# Tuning a minibinder against a MoaD/ThiS family protein

The target is a MoaD/ThiS family protein from Bacillota.

Target sequence: MEPIKVSVRGHVIKYFPGEQERFEFVSEGPISILDMLKALSVDPLLIMMVNVNGVKQPKTAMLQPGDDVLLFSPPAGG

Starting binder: DYEEFNKMQTQIMRRIRDAIKNGEPDDDIEKLFRKLAKKFFKKLKKRGISKELRDFYFDAFVDDLRIIAPKKLFEKLLKSLKEVKKEVEN

Predicted structure:
Amino acid sequence: MEPIKVSVRGHVIKYFPGEQERFEFVSEGPISILDMLKALSVDPLLIMMVNVNGVKQPKTAMLQPGDDVLLFSPPAGG
Amino acid sequence: DYEEFNKMQTQIMRRIRDAIKNGEPDDDIEKLFRKLAKKFFKKLKKRGISKELRDFYFDAFVDDLRIIAPKKLFEKLLKSLKEVKKEVEN
């Protein structure tokens, strides 16, 4: 299975295992962003913005193997 | 800076999630949420936070409400959030 490529940016990095800014997540098929975060033991309420393949998505969106996911908060330019 | 407001937003939503988990009545949850959301957005406006960033936090609340609340309660809380935004923007 092609991995999901996860990027984490900003202060939320510290909530992820090993404080990794980039890592791969392997799933045996489609998985929701919520279920991925649950598997990583990350409270989804800590994440404010999700981009999937460069497009903003709600935290309920489904991910496919090989997707690029960006997790962060808040956007620049505040 | 933004970490402070992000933390506050998360704390509000964790409290609402706990109220739902504890079986509190929908009307009590709505009253609590409206109070906390109003305080949050008034604080953002008082601190000079841009309308764009205030709209970002509005969207963040909507996303969080969608994942923690059953559909009927979500619709109730979304309505309250829209009313709070309108009230604070005046």

Every structure and binding outcome here is a computed prediction, and nothing has been measured.

## Round 1: R14E

The first mutation modeled is R14E, and it appears to impair binding. Arg14, on the binder's first helix, forms a salt bridge with target Asp43. Glutamate puts a negative charge beside that aspartate, probably turning attraction into repulsion. Nearby binder contacts with target His11 and Lys14 also drop away. The starting design remains the running best.

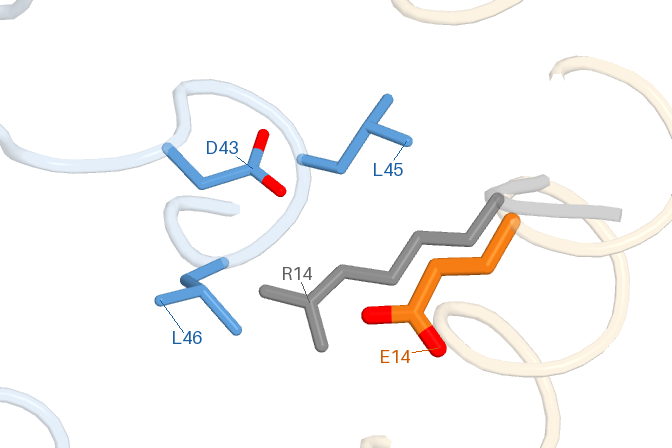
R14E beside target Asp43, Leu45 and Leu46, with the old side chain in gray, the new one in orange and target residues in blue. Each close-up shows one of several predicted models, with close polar atoms joined by dashes; the description keeps to bonds found in a majority of the models.

## Round 2: T10S

For T10S, the predicted verdict is unfavorable. Binder Thr10, on helix 1, hydrogen-bonds to the backbone of target Leu45 while resting against Leu45 and Leu46. Serine keeps the bond but, lacking threonine's methyl group, loses the nonpolar contacts. That may explain the setback, along with the loss of binder Arg14's salt bridge. Thr10 stays.

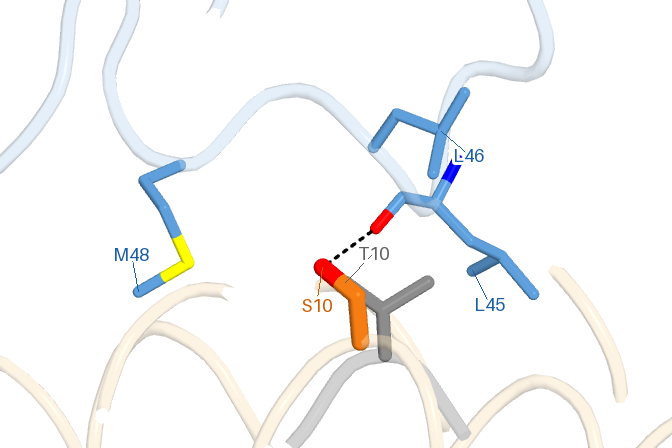
T10S with target Leu45, Leu46 and Met48.

## Round 3: R14M

The modeled complex suggests that R14M leaves binding about the same. Methionine gives up the salt bridge to target Asp43 and lies against target Leu45 and Leu46 instead. Hydrophobic contact seems to compensate for the lost charge pair, but with no net gain, the mutation is not kept.

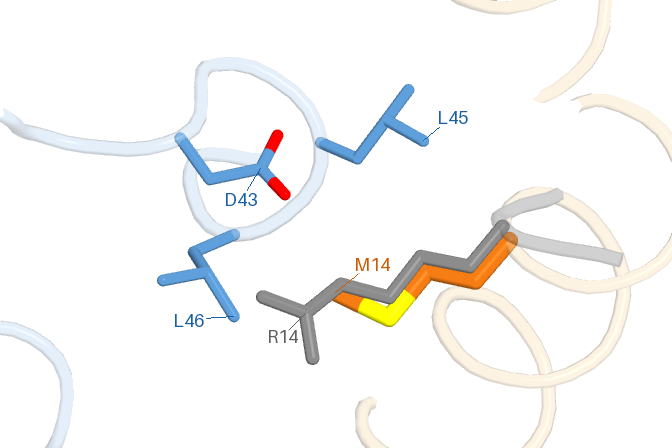
R14M near target Asp43, Leu45 and Leu46.

## Round 4: S50V

S50V leaves predicted affinity as it is. The position lies in a binder loop, where neither serine nor valine makes lasting contact with the target, so the interface has little to respond to. Ser50 remains.

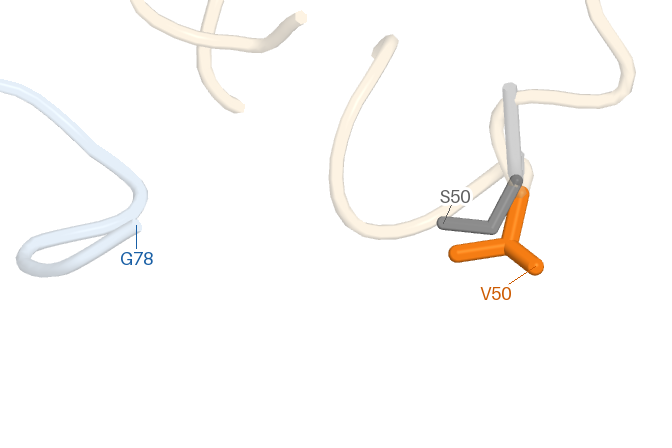
S50V shown with target Gly78.

## Round 5: F56Q

The F56Q variant is predicted to be a stronger binder than the running best. On binder helix 3, Phe56 touches target Met48, Met49 and Pro74, whereas glutamine retains only Met49. The shrinking contact does not explain the gain, though a slimmer, polar side chain may suit this spot better than a rigid ring. F56Q is carried forward.

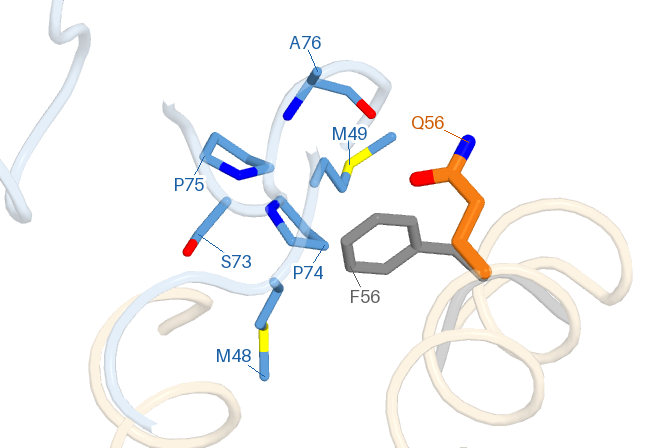
F56Q among target Met48, Met49 and Ser73 through Ala76.

## Round 6: R14D

Under R14D, modeled binding is impaired. The short aspartate only grazes target Leu45 and cannot form arginine's salt bridge with target Asp43. Both acidic replacements have now fared poorly while methionine is tolerated, which suggests that this patch disfavors negative charge more than it demands positive charge. Arg14 stays.

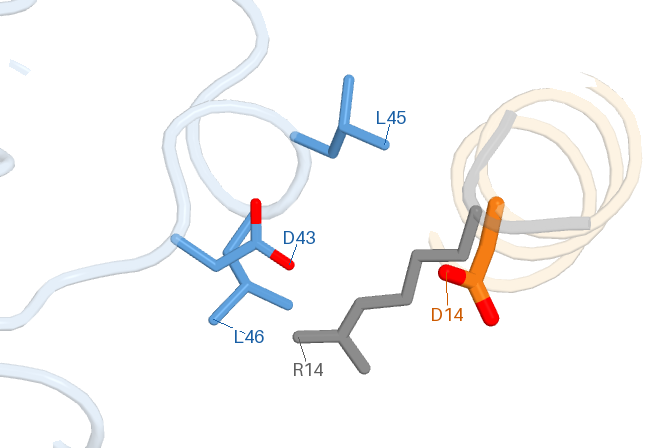
R14D beside target Asp43, Leu45 and Leu46.

## Round 7: N6M

Here the model tests N6M, which appears to impair binding. Asn6, on binder helix 1, hydrogen-bonds to target His11 and the backbone of target Pro74. Methionine fits against target His11, Met48 and Ser73 but cannot replace those bonds, a plausible reason for the decline. The mutation is dropped.

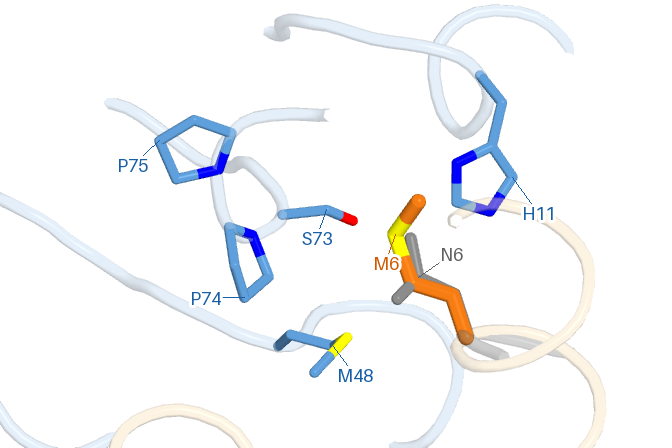
N6M with target His11, Met48, Ser73 and Pro74.

## Round 8: Q9M/A60L

For Q9M/A60L, the computed verdict is neutral. Both binder positions, on helices 1 and 3 respectively, already touch target Met48, and leucine extends to target Met49 and Pro74. Meanwhile, binder Asn6 loses its bond to target His11, and binder Asp59 its salt bridge to target Lys56. The gains and losses may cancel, and neither mutation is kept.

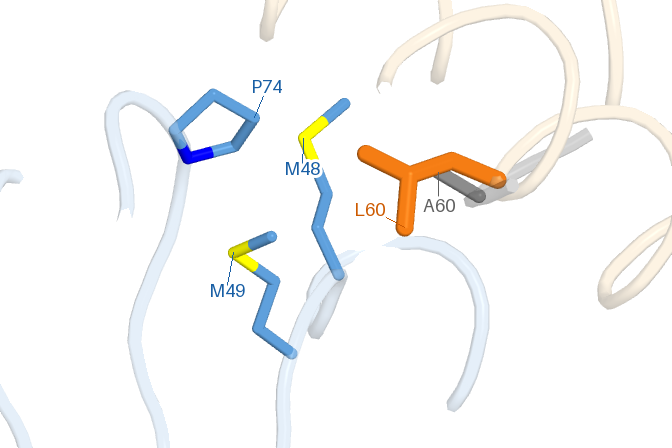
A60L against target Met48, Met49 and Pro74.

## Round 9: D64N

The modeled complex suggests that D64N tightens binding relative to the running best. Asp64, on binder helix 3, touches target Leu45 and forms a salt bridge with target Lys59. Asparagine holds Lys59 through a hydrogen bond and adds another to the Leu45 backbone, since its amide can donate a hydrogen where a carboxylate cannot.

Neighboring binder Asp63 takes over the salt bridge to Lys59, so the benefit may come from adding polar contact without sacrificing the charge pair. D64N joins the running best.

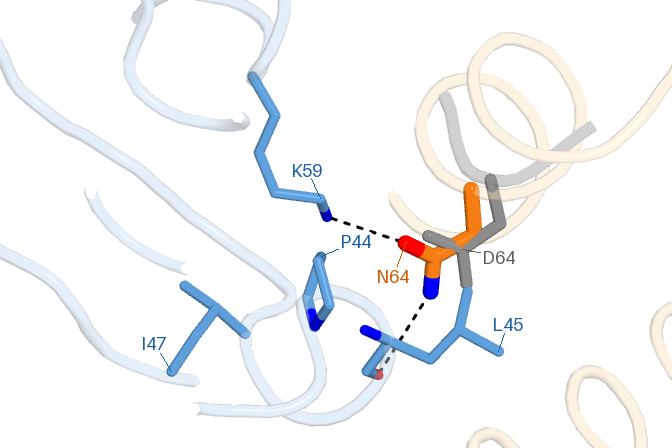
D64N with target Pro44, Leu45, Ile47 and Lys59.

## Round 10: L53I/I68V

L53I/I68V improves predicted affinity. Both residues sit on binder helix 3 and keep their partners, target Pro75 for position 53 and target Leu45 for position 68. On helix 1, Lys7 gains contact with target His11 and Thr10 with target Leu46, while polar links to target His11 and Lys14 disappear. A subtle reseating of the helices may be responsible, but neither mutation can be credited alone. Both are carried forward.

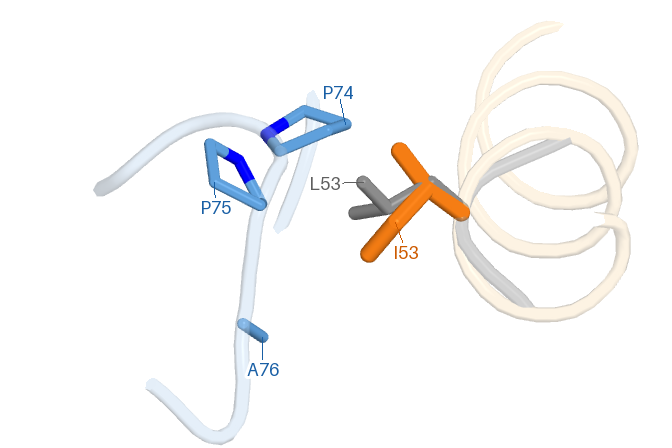
L53I beside target Pro74, Pro75 and Ala76.

## Round 11: T10P/L73K

The T10P/L73K variant is expected to bind about as well as the running best. Proline keeps contact with target Leu46 but loses threonine's bond to the target Leu45 backbone, while position 73, on binder helix 4, stays off the interface. Proline usually strains a helix, so this tolerance is surprising. Binder Asn64 regains a bond to the Leu45 backbone, which may compensate. The pair is not adopted.

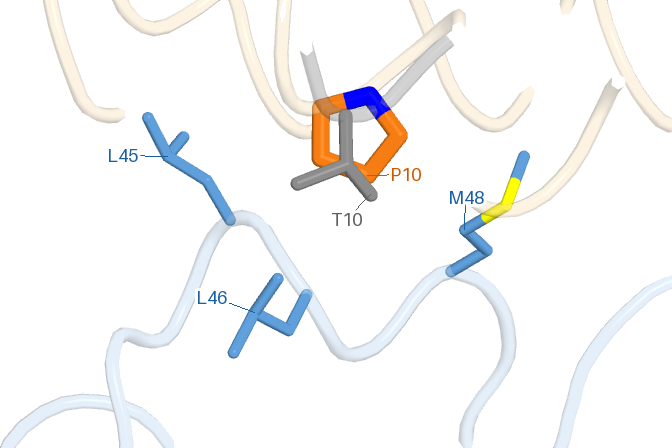
T10P near target Leu45, Leu46 and Met48.

## Round 12: D59Y/N64L

Under D59Y/N64L, predicted binding is severely impaired. Tyrosine merely brushes target Lys56, where binder Asp59 makes a salt bridge. Leucine keeps contact with target Leu45 but cannot hydrogen-bond to target Lys59. Depriving both lysines of these polar partners on helix 3 is a likely cause, though each mutation's share is unknown. Both are discarded.

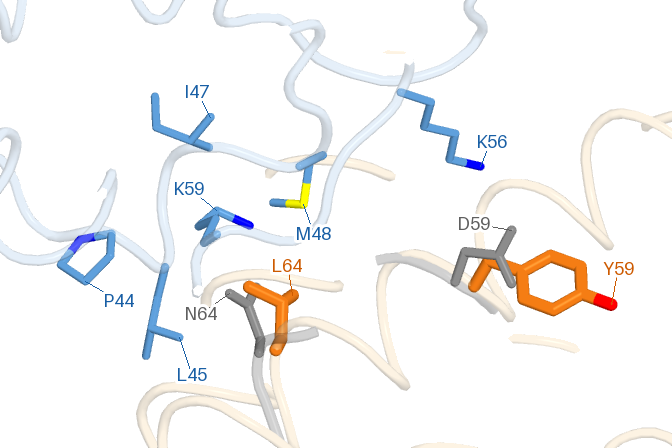
D59Y/N64L with target Leu45, Met48, Lys56 and Lys59.

## Round 13: E3Q/N64S

The pair modeled here is E3Q/N64S, and it appears to leave binding unaffected. Glutamine on binder helix 1 touches target His11 just as glutamate does. Serine loses contact with target Leu45 yet preserves the hydrogen bond to target Lys59, hinting that this bond matters more than bulk at position 64. The running best is unchanged.

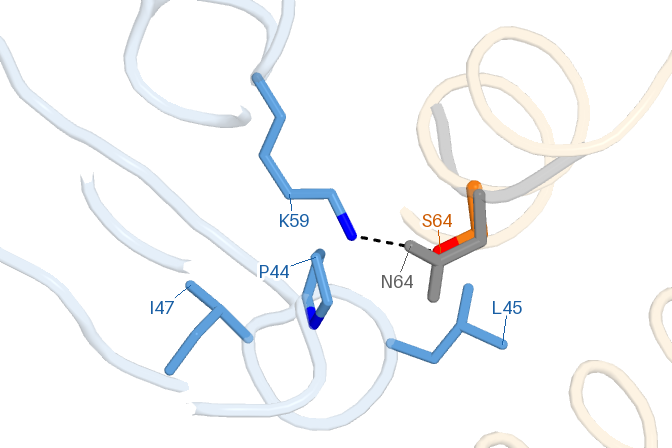
N64S beside target Pro44, Leu45, Ile47 and Lys59.

## Round 14: T10I/Y57I

For T10I/Y57I, the predicted verdict is strongly unfavorable. Binder Ile10 touches target Leu46 and Met48 but has no hydroxyl for the Leu45 backbone. On helix 3, Ile57 keeps target Pro74 and loses Met48, and the salt bridge from binder Asp63 to target Lys59 also breaks. Because the proline variant tolerates losing the same hydroxyl, that loss alone is an incomplete explanation. Neither mutation is kept.

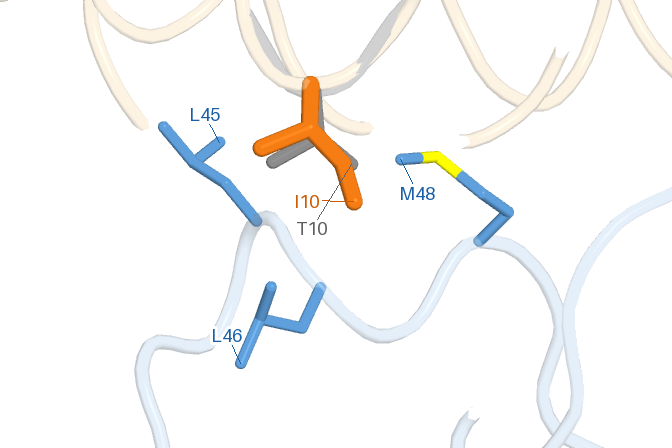
T10I against target Leu45, Leu46 and Met48.

## Round 15: Q56F

The modeled complex suggests that the reversion Q56F loosens binding greatly. In the running best, binder Gln56 now touches target Met49, Pro74 and Ala76 and hydrogen-bonds to the Ala76 backbone. Phenylalanine adds contact with target Met48 and Pro75 but lets go of Ala76, and binder Tyr57 parts from target Pro74. The polar anchor seems worth more than the extra hydrophobic surface, and Gln56 stays.

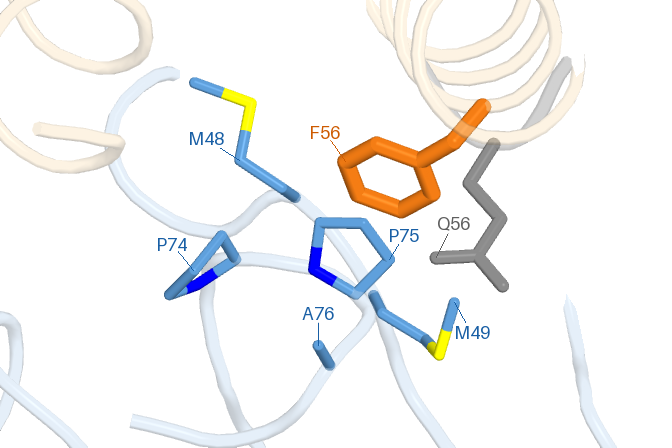
Q56F among target Met48, Met49, Pro74, Pro75 and Ala76.

## Round 16: Q56M

Q56M weakens computed affinity. Methionine resembles glutamine in size and flexibility and reaches target Met49, Pro74 and Pro75, but it cannot make the bond to the Ala76 backbone. This strengthens the inference that the amide itself is useful at binder position 56. Glutamine is retained.

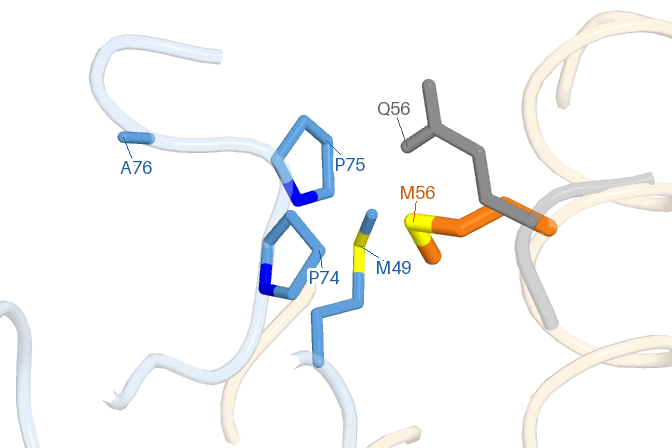
Q56M with target Met49, Pro74, Pro75 and Ala76.

## Round 17: Q9L/V84A

The Q9L/V84A variant is a stronger predicted binder than the running best. Leucine on binder helix 1 offers target Met48 a hydrophobic partner in place of a polar one. Binder Thr10 also settles against target Leu45, while binder Tyr57 leaves Met48.

Position 84, on helix 4, has no persistent target contact before or after. Leu9 is therefore the easier explanation, but it is not tested alone, and the earlier pair containing Q9M brings no gain. Both mutations are carried forward.

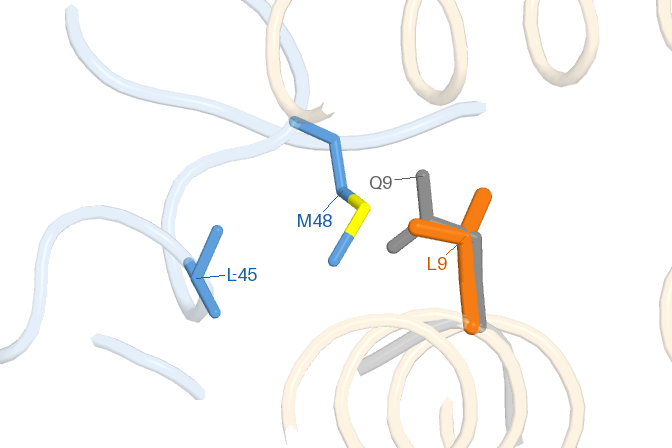
Q9L beside target Leu45 and Met48.

## Round 18: A60R/D63E

Under A60R/D63E, modeled binding is sharply impaired. On binder helix 3, arginine brings a large, charged side chain against nonpolar target Met48 and Pro74. Glutamate keeps aspartate's charge and its contact with target Pro58, yet loses both the salt bridge and the backbone hydrogen bond to target Lys59. Crowding at position 60, excess length at 63, or both could be responsible. The pair is rejected.

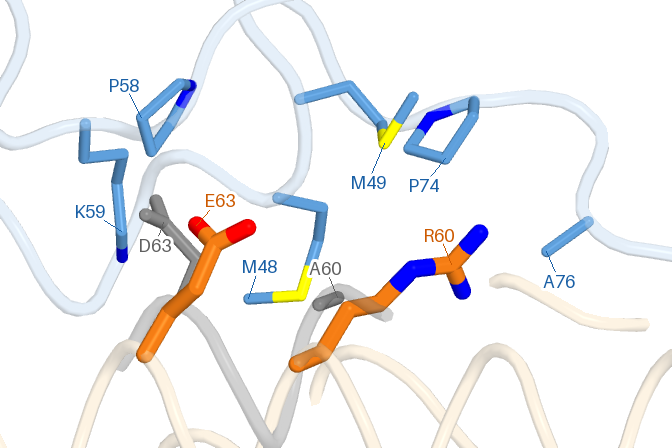
A60R/D63E with target Met48, Pro58, Lys59 and Pro74.

## Round 19: Y2L/I67F

This round models Y2L/I67F, which appears to leave binding about the same. Leucine at the start of binder helix 1 keeps target Pro75 and adds Pro74. On helix 3, phenylalanine meets the same target residues as isoleucine: Leu34, Pro44, Leu45 and Lys59. The larger ring finds no new partner, and binder Val68 loses touch with Leu45. Neither mutation is adopted.

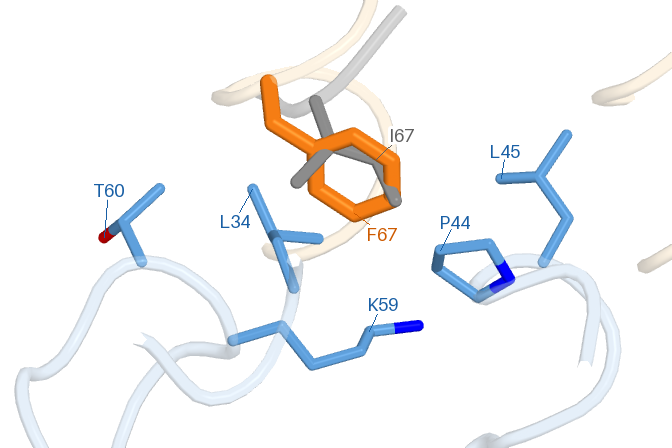
I67F among target Leu34, Pro44, Leu45, Lys59 and Thr60.

## What this target wants from a binder

The overall best is the design from round 17, carrying Q9L/L53I/F56Q/D64N/I68V/V84A. It is predicted to bind far better than the starting design, and its interface is modeled with confidence.

Final binder: DYEEFNKMLTQIMRRIRDAIKNGEPDDDIEKLFRKLAKKFFKKLKKRGISKEIRDQYFDAFVDNLRIVAPKKLFEKLLKSLKEAKKEVEN

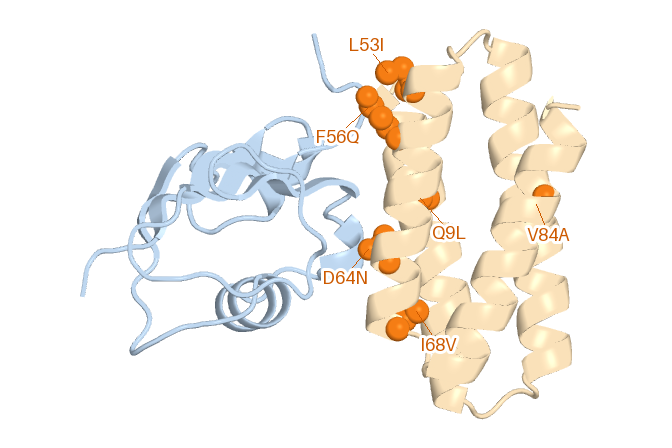
The whole final complex, with the target in pale blue, the binder in pale orange and side chains that differ from the start as orange spheres.

The predictions favor a binder whose first and third helices cover the target's hydrophobic patch around Leu45, Leu46 and Met48. Binder Leu9 and Ala60 meet Met48, while Met13, Ile67 and Val68 gather around Leu45. Threonine suits binder position 10, offering both a backbone hydrogen bond and nonpolar contact. Binder Tyr2, Ile53 and Tyr57 cover target Pro74 and Pro75.

Around that core, the models favor well-placed polar groups. The clearest single gains come from amides: binder Gln56, which bonds to the target Ala76 backbone, and Asn64, which bonds to target Lys59. Complementary charges complete the interface, with binder Arg14 and Arg17 facing target Asp43, and binder Asp59 and Asp63 facing target Lys56 and Lys59.

The predictions argue against an acid at binder position 14, serine at 10, and hydrophobic replacements for the amides at 6 and 56. They also strongly disfavor D59Y/N64L, T10I/Y57I and A60R/D63E, although these are tested only as pairs. Across these designs, trading a polar interaction for a bulkier hydrophobic side chain at best breaks even in predicted binding.